# Swap by swap: a minibinder for a maize Sec20 protein

The target is a Sec20 family protein from Zea mays.

Target sequence: MDGVTQAVENLKKEWGQAVSQLDENITAIESCGKTEKGTEEANSLPRLNGSAQDAQQLLKSLQFQLDLLAQQLPTFDEVQSGQATLKSWDEQYKKLRISLRNANLEAKDNIRQAAEEEGSFGWLLAGAAWPRNPSQASDFGAWG

Starting binder: SEKKMSVSDVVNNMIDLDELDDEREALLQSIVKKVDTSGSGYLNESQMVEVYKRIKESGKFDLDAFAVVYVIYKNQN

Computed backbone of the complex, before any changes:
């Protein structure tokens, strides 16, 4: 009867759930490193990014499934609506990728700043503090 | 050393933090594989420092991104 129509509606529900999960991960990543223990918050990044990647893989799978199923919808108007949905999902996916990228850039900056404020390991990696060689200033040799 | 980070985790964290393209990902994979001389799939502290030195010499990576990876490594239980 309308088995393909029901399958498409299920895909749309799954899409919304995956987008919501990805948005939650993006928000959490973006905030990473902002608290007083900002360097310790770095430990959550692998888990948060792993969850975000799982959500992205699901979104890609749902796009593939909708692409296959939309041509089997019972009316021309429904097929056209399915194609419009695919275009919307592609645009939304691209925006989410950019948001995830920006969230990780923010987290990196937060954690770097927290590590500098704590006086922790930034200096352990030889040359990480090298950028403090001021332009022509002779302060370089004052470090220990 | 007591702490280790897997080669996969080093690469995946750098993909997330330095936005690696395929070419730079392949280069990083090559670097970590060469540093992992025992083939264990894990890097200790001296090997993490060696990865830092090699990525710095290449000039193709954001060193701040690796600093965050190192922070994650040092904060492991």
């Amino acid at each position: 009867m309308d088995g393909v129509t029901q399958a498409v509606e299920n895909l749309k529900k799954e899409w919304g759930q995956a987008v919501s999960q990805l948005d939650e991960n993006i928000t959490a990543i973006e905030s990473c490193g902002k608290t007083e223990k900002g360097t310790e918050e770095a430990n959550s990044l692998p888990r948060l990014n792993g969850s975000a990647q799982d959500a992205q893989q699901l979104l890609k799978s749902l796009q593939f499934q909708l692409d296959l199923l939309a041509q089997q919808l019972p009316t021309f108007d429904e097929v056209q609506s399915g194609q419009a949905t695919l275009k919307s999902w592609d645009e939304q996916y691209k925006k989410l990728r950019i948001s995830l990228r920006n969230a990780n850039l923010e987290a990196k900056d937060n954690i770097r700043q927290a590590a500098e404020e704590e006086g922790s390991f930034g200096w352990l990696l030889a040359g990480a503090a090298w950028p403090r060689n001021p332009s022509q200033a002779s302060d370089f040799g004052a470090w220990g | 050393s007591e702490k280790k980070m897997s080669v996969s985790d080093v690469v995946n964290n750098m993909i997330d933090l330095d936005e690696l393209d395929d070419e730079r990902e392949a280069l990083l994979q090559s670097i970590v594989k060469k540093v992992d001389t025992s083939g264990s799939g894990y890097l200790n502290e001296s090997q993490m420092v060696e990865v830092y030195k090699r990525i710095k010499e290449s000039g193709k990576f954001d060193l701040d991104a690796f600093a965050v990876v190192y922070v994650i490594y040092k904060n492991q239980n």

Every structure here is predicted, and every verdict on binding is computed from those structures rather than measured.

## Round 1: Y70D

Q: Is the Y70D variant predicted to bind more strongly than the starting design, our first baseline?

A: No, far more weakly. Y70, in the binder's fourth helix, rests against target F121 and L124. With aspartate there, no reliable bound arrangement emerges, probably because a small, charged group is a poor partner for those greasy side chains.

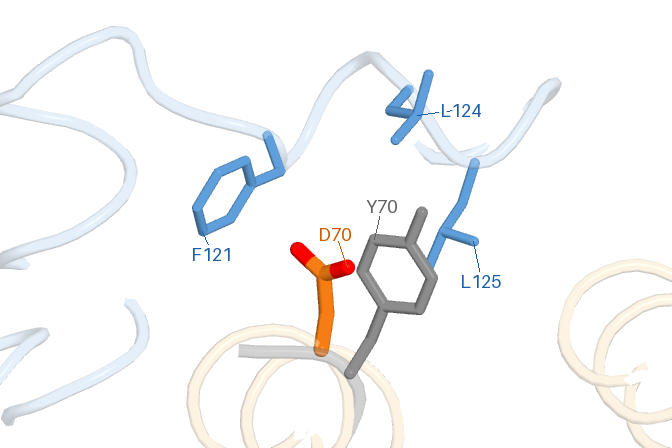
Y70D overlaid on the earlier pose, with the old side chain gray, the new one orange, and target F121, L124 and L125 blue. Here and below, any dashes link polar atoms that lie close in one sampled model; the discussion ignores those that don't recur across predictions.

## Round 2: A65Y

Q: A colleague expects A65Y to weaken binding. Do the predictions agree?

A: Yes, they do. In binder helix 4, alanine only grazes target K108, whereas tyrosine leans on it. Elsewhere, helix 1 picks up target P46 but loses N49, and binder E19 parts from target R101. The bulky ring may unsettle the wider fit.

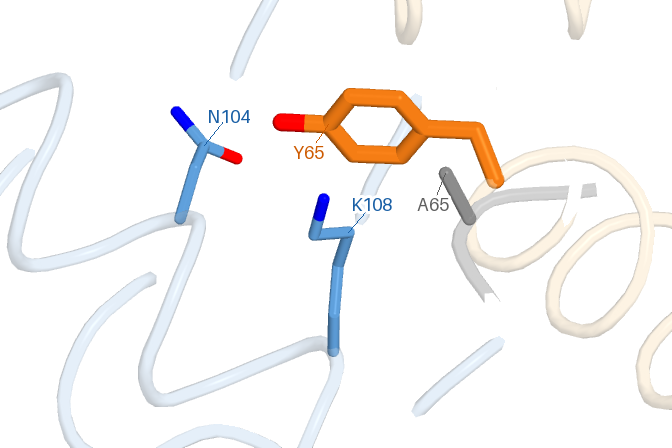
A65Y beside target N104 and K108.

## Round 3: D62R

Q: So if I introduce D62R, does predicted binding go down?

A: Yes, it drops sharply. D62, in a binder loop, forms a salt bridge with target K108. Arginine presumably turns that attraction into repulsion, and the variant has no convincing docked position.

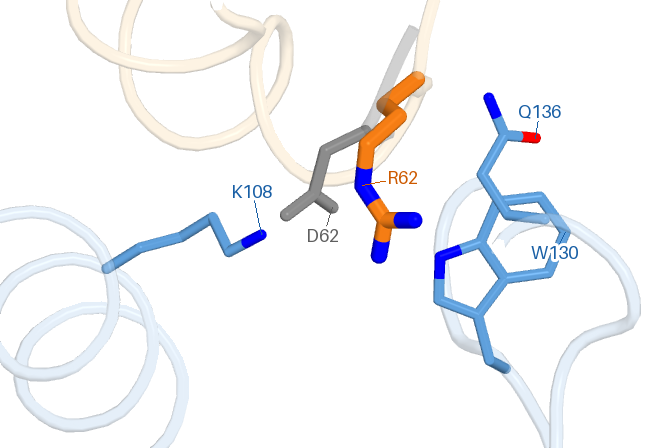
D62R with target K108, W130 and Q136.

## Round 4: I72W

Q: Can I72W out-bind the baseline in the model?

A: No, it falls far short. I72, in binder helix 4, nestles against target A42 and P46. Tryptophan is probably too large for this close fit between helices, and the binder's placement becomes uncertain.

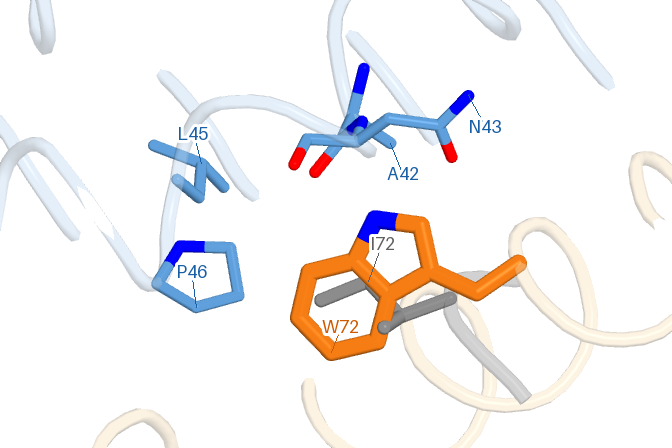
I72W near target A42, N43, L45 and P46.

## Round 5: I72S

Q: Is I72S a stronger predicted binder than the baseline?

A: No, much weaker, again with no dependable pose. Small, polar serine likely cannot replace isoleucine's hydrophobic contact with target A42 and P46. Together, the two swaps suggest a need for a medium-sized, nonpolar side chain.

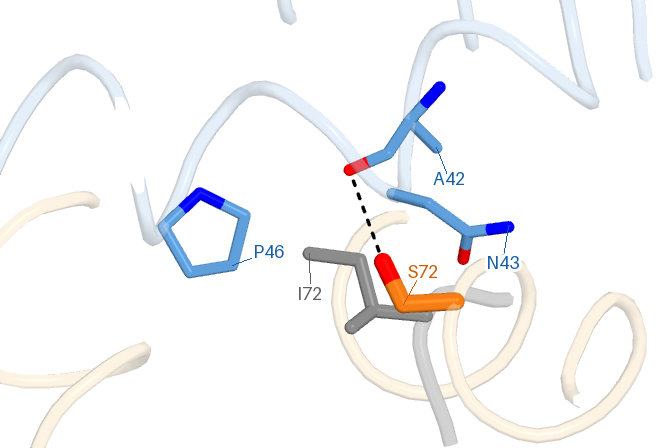
I72S near target A42, N43 and P46.

## Round 6: D64W

Q: Is it true, as my colleague thinks, that D64W lowers computed affinity?

A: Yes, it does. D64, in binder helix 4, makes a salt bridge to target R112. Tryptophan instead lies against target R112, L124 and L125, and the binder shifts. The added packing apparently fails to compensate for losing aspartate.

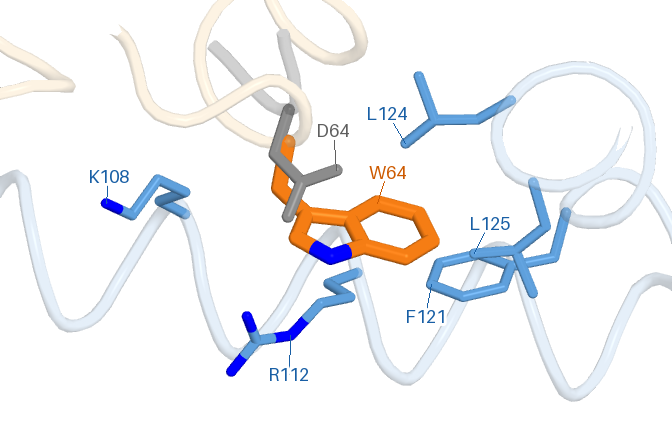
D64W among target K108, R112, F121, L124 and L125.

## Round 7: D16V

Q: If I make D16V, does modelled binding fall?

A: No, it rises greatly, and D16V joins the baseline. In binder helix 1, aspartate touches target N49 and hydrogen-bonds to Q53. Valine sits against target P46 and holds Q53 through a backbone hydrogen bond. Binder L17 now meets target L45 and P46, and binder D64 meets target K108, while binder E19 gives up its salt bridge to target R101. A compact, nonpolar residue seems to help this helix settle onto the hydrophobic patch.

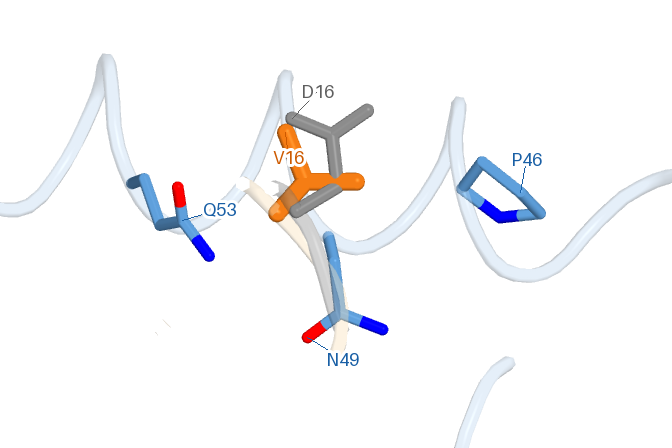
D16V with target P46, N49 and Q53, the old binder overlaid on the new pose.

## Round 8: D64Y

Q: Can D64Y beat the new baseline's predicted affinity?

A: No, it trails badly. Aspartate lies against target K108, while tyrosine reaches target R112 and L125. The binder moves, and its V16 loses target P46 and Q53. Both aromatic swaps suggest that this positively charged neighborhood prefers a small acid.

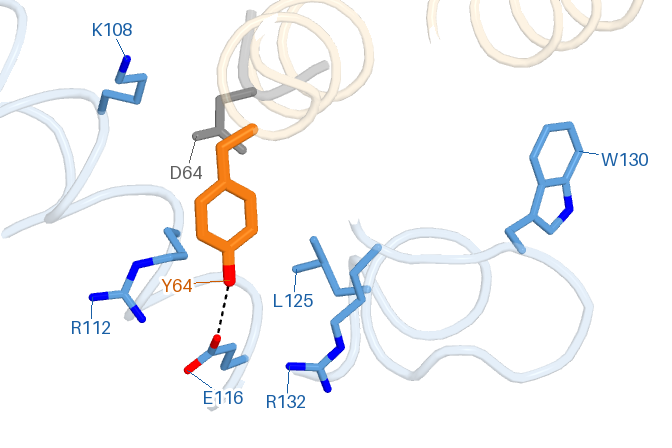
D64Y with target K108, R112, E116 and L125.

## Round 9: A67I

Q: Is A67I expected to bind more tightly than the baseline?

A: Yes, and it is carried forward alongside D16V. In binder helix 4, alanine touches target W130, whereas isoleucine engages target R112 and F121. The larger, branched side chain plausibly fits better against the aromatic ring and the arginine's hydrocarbon stem.

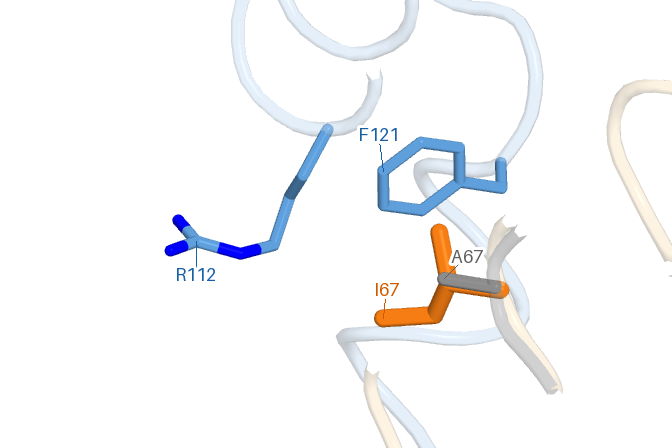
A67I with target R112 and F121, the old binder overlaid on the new pose.

## Round 10: N75H

Q: My colleague suspects N75H binds more poorly. Is that the prediction?

A: Yes, it is. N75, in binder helix 4, hydrogen-bonds to target N43 and the backbone of T39. Histidine still bonds to both residues and touches target E40, but the binder repositions, pulling its N13 and V16 off target P46. Asparagine's particular geometry may be what matters.

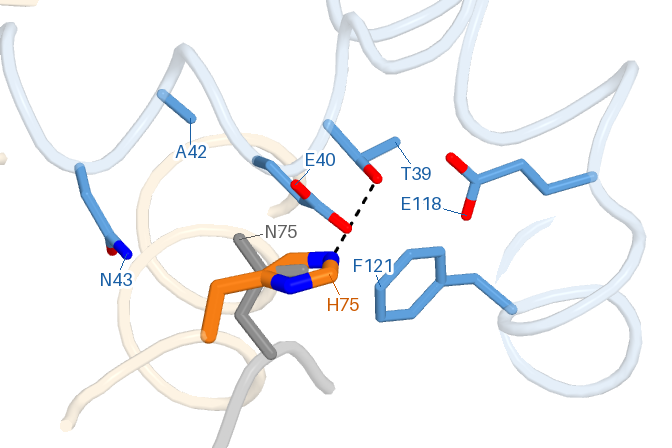
N75H beside target T39, E40, A42 and N43.

## Round 11: E50K

Q: So if I introduce E50K, does computed binding drop?

A: No, it holds steady, and the baseline stands. Neither side chain keeps a lasting target contact from this spot in binder helix 3, which may be why reversing the charge matters so little.

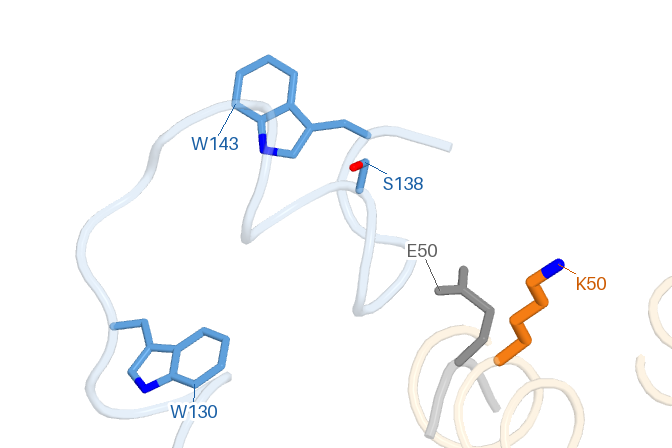
E50K with target W130, S138 and W143.

## Round 12: V49W

Q: Can V49W out-bind the baseline in the predictions?

A: No, it ties, so valine stays. V49, in binder helix 3, touches target W123, and tryptophan adds target L124 and A128. The contacts do not explain why that broader reach brings no gain.

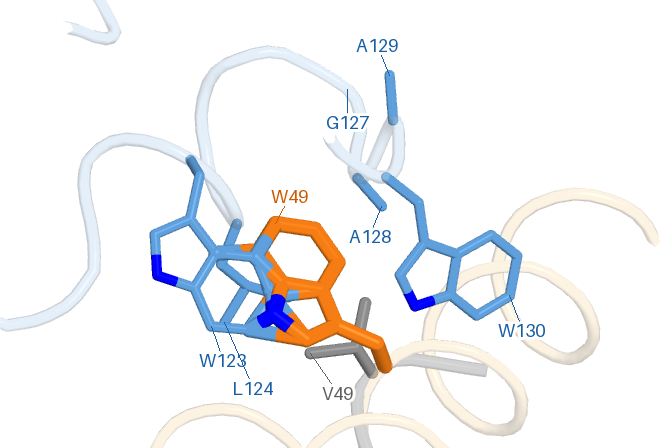
V49W with target W123, L124, A128 and W130.

## Round 13: V16L

Q: Is V16L a stronger binder in the model?

A: No, weaker. Leucine contacts target N49 in place of valine's P46 and Q53. The binder shifts, its N13 and L17 also leave target P46, and L17 loses target L45. Being hydrophobic is apparently not enough: valine's shorter shape seems to count too.

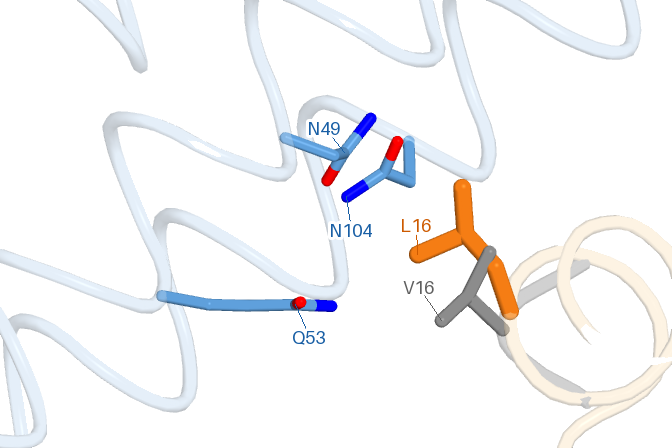
V16L with target N49, Q53 and N104, the old binder overlaid on the new pose.

## Round 14: E50S

Q: Does E50S reduce predicted binding, as my colleague believes?

A: No, it is comparable, and the swap is not kept. Like glutamate, serine has no consistent partner on the target. Binder Y52 gains a contact with target L125, without evident benefit.

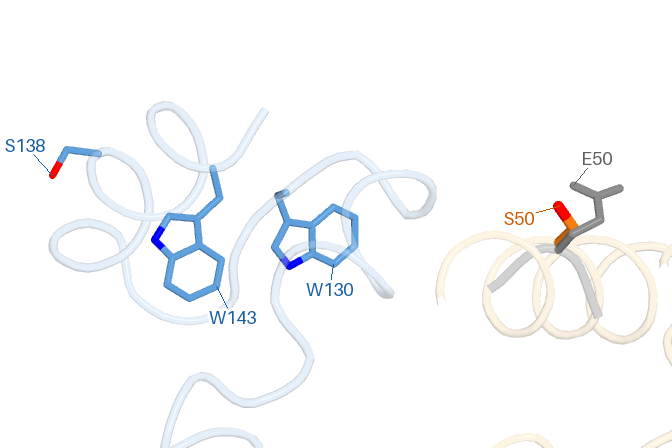
E50S with target W130, S138 and W143.

## Round 15: D62R

Q: If I introduce D62R on the current baseline, does modelled binding go down?

A: Yes, steeply. The salt bridge to target K108 gives way to two positive charges close together. The binder moves, and its D64 loses a salt bridge to target R112. This supports the repulsion inferred in round 3.

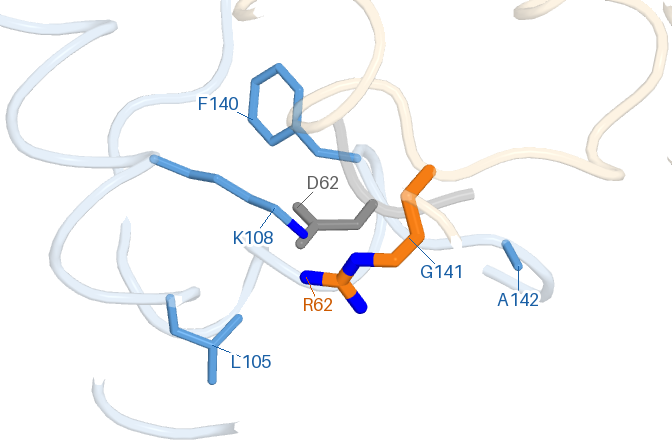
D62R with target L105, K108 and F140.

## Round 16: E57L

Q: Can E57L top the baseline's computed affinity?

A: No, it lands far below. Neither residue makes a persistent target contact from binder helix 3, so local contacts offer no explanation. The pose nevertheless changes, and binder N13 and V16 come away from target P46.

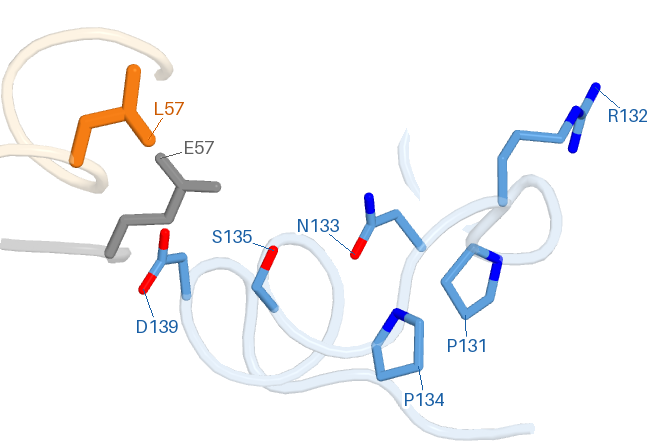
E57L with target P131, R132, N133 and D139.

## Round 17: K53L

Q: Is K53L predicted to bind more strongly than the baseline?

A: No, about equally, so lysine remains. Neither lysine nor leucine consistently engages the target from this position in binder helix 3.

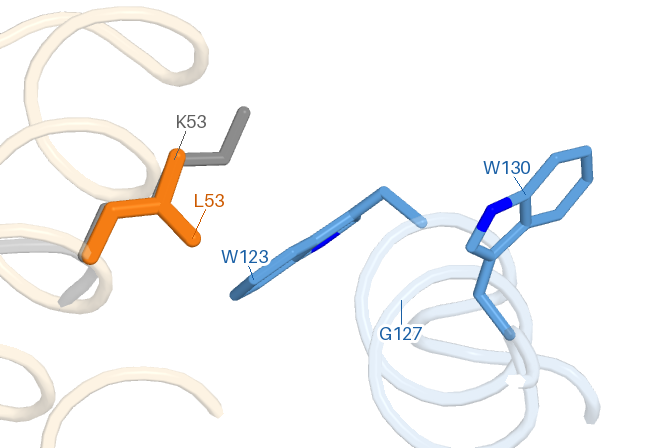
K53L with target W123, G127 and W130.

## What this target wants

The best design carries D16V and A67I, and is predicted to bind far better than the start, with a confidently modelled interface.

Final binder: SEKKMSVSDVVNNMIVLDELDDEREALLQSIVKKVDTSGSGYLNESQMVEVYKRIKESGKFDLDAFIVVYVIYKNQN

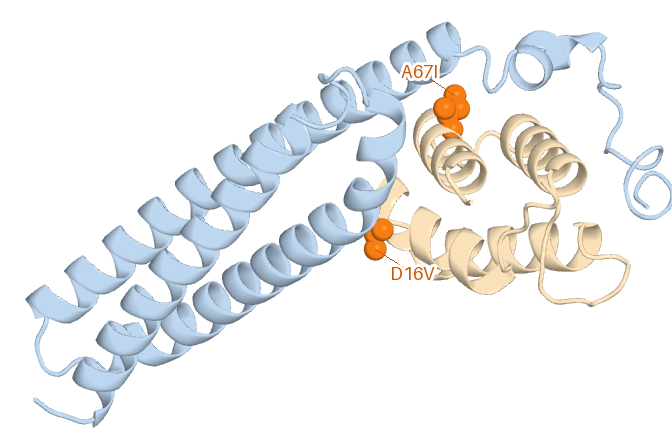
The final complex, with the target pale blue, the binder pale orange and the changed side chains as orange spheres.

The predictions favor a hydrophobic face on binder helix 4. Its I67 and Y70 meet target F121, V68 and V71 meet target I111, and medium-sized I72 fits target A42 and P46. Polar anchors flank that face: acidic binder D62 and D64 pair with target K108 and R112, while binder N75 hydrogen-bonds to target T39 and N43.

On helix 1, they favor a compact valine at 16, joining binder N13 and L17 around target P46. Several weaker predicted binders lose contacts here while regaining the salt bridge from binder E19 to target R101, apparently a poor trade. On helix 3, binder V49 and Y52 touch target W123 and L124. Binder positions 49, 50 and 53 tolerate the swaps tried, but E57 is best retained.

In the binder, the predictions argue against positive charge at 62, aspartate at 70, a bulky or small polar residue at 72, aromatic rings at 64 or 65, histidine at 75 and leucine at 16.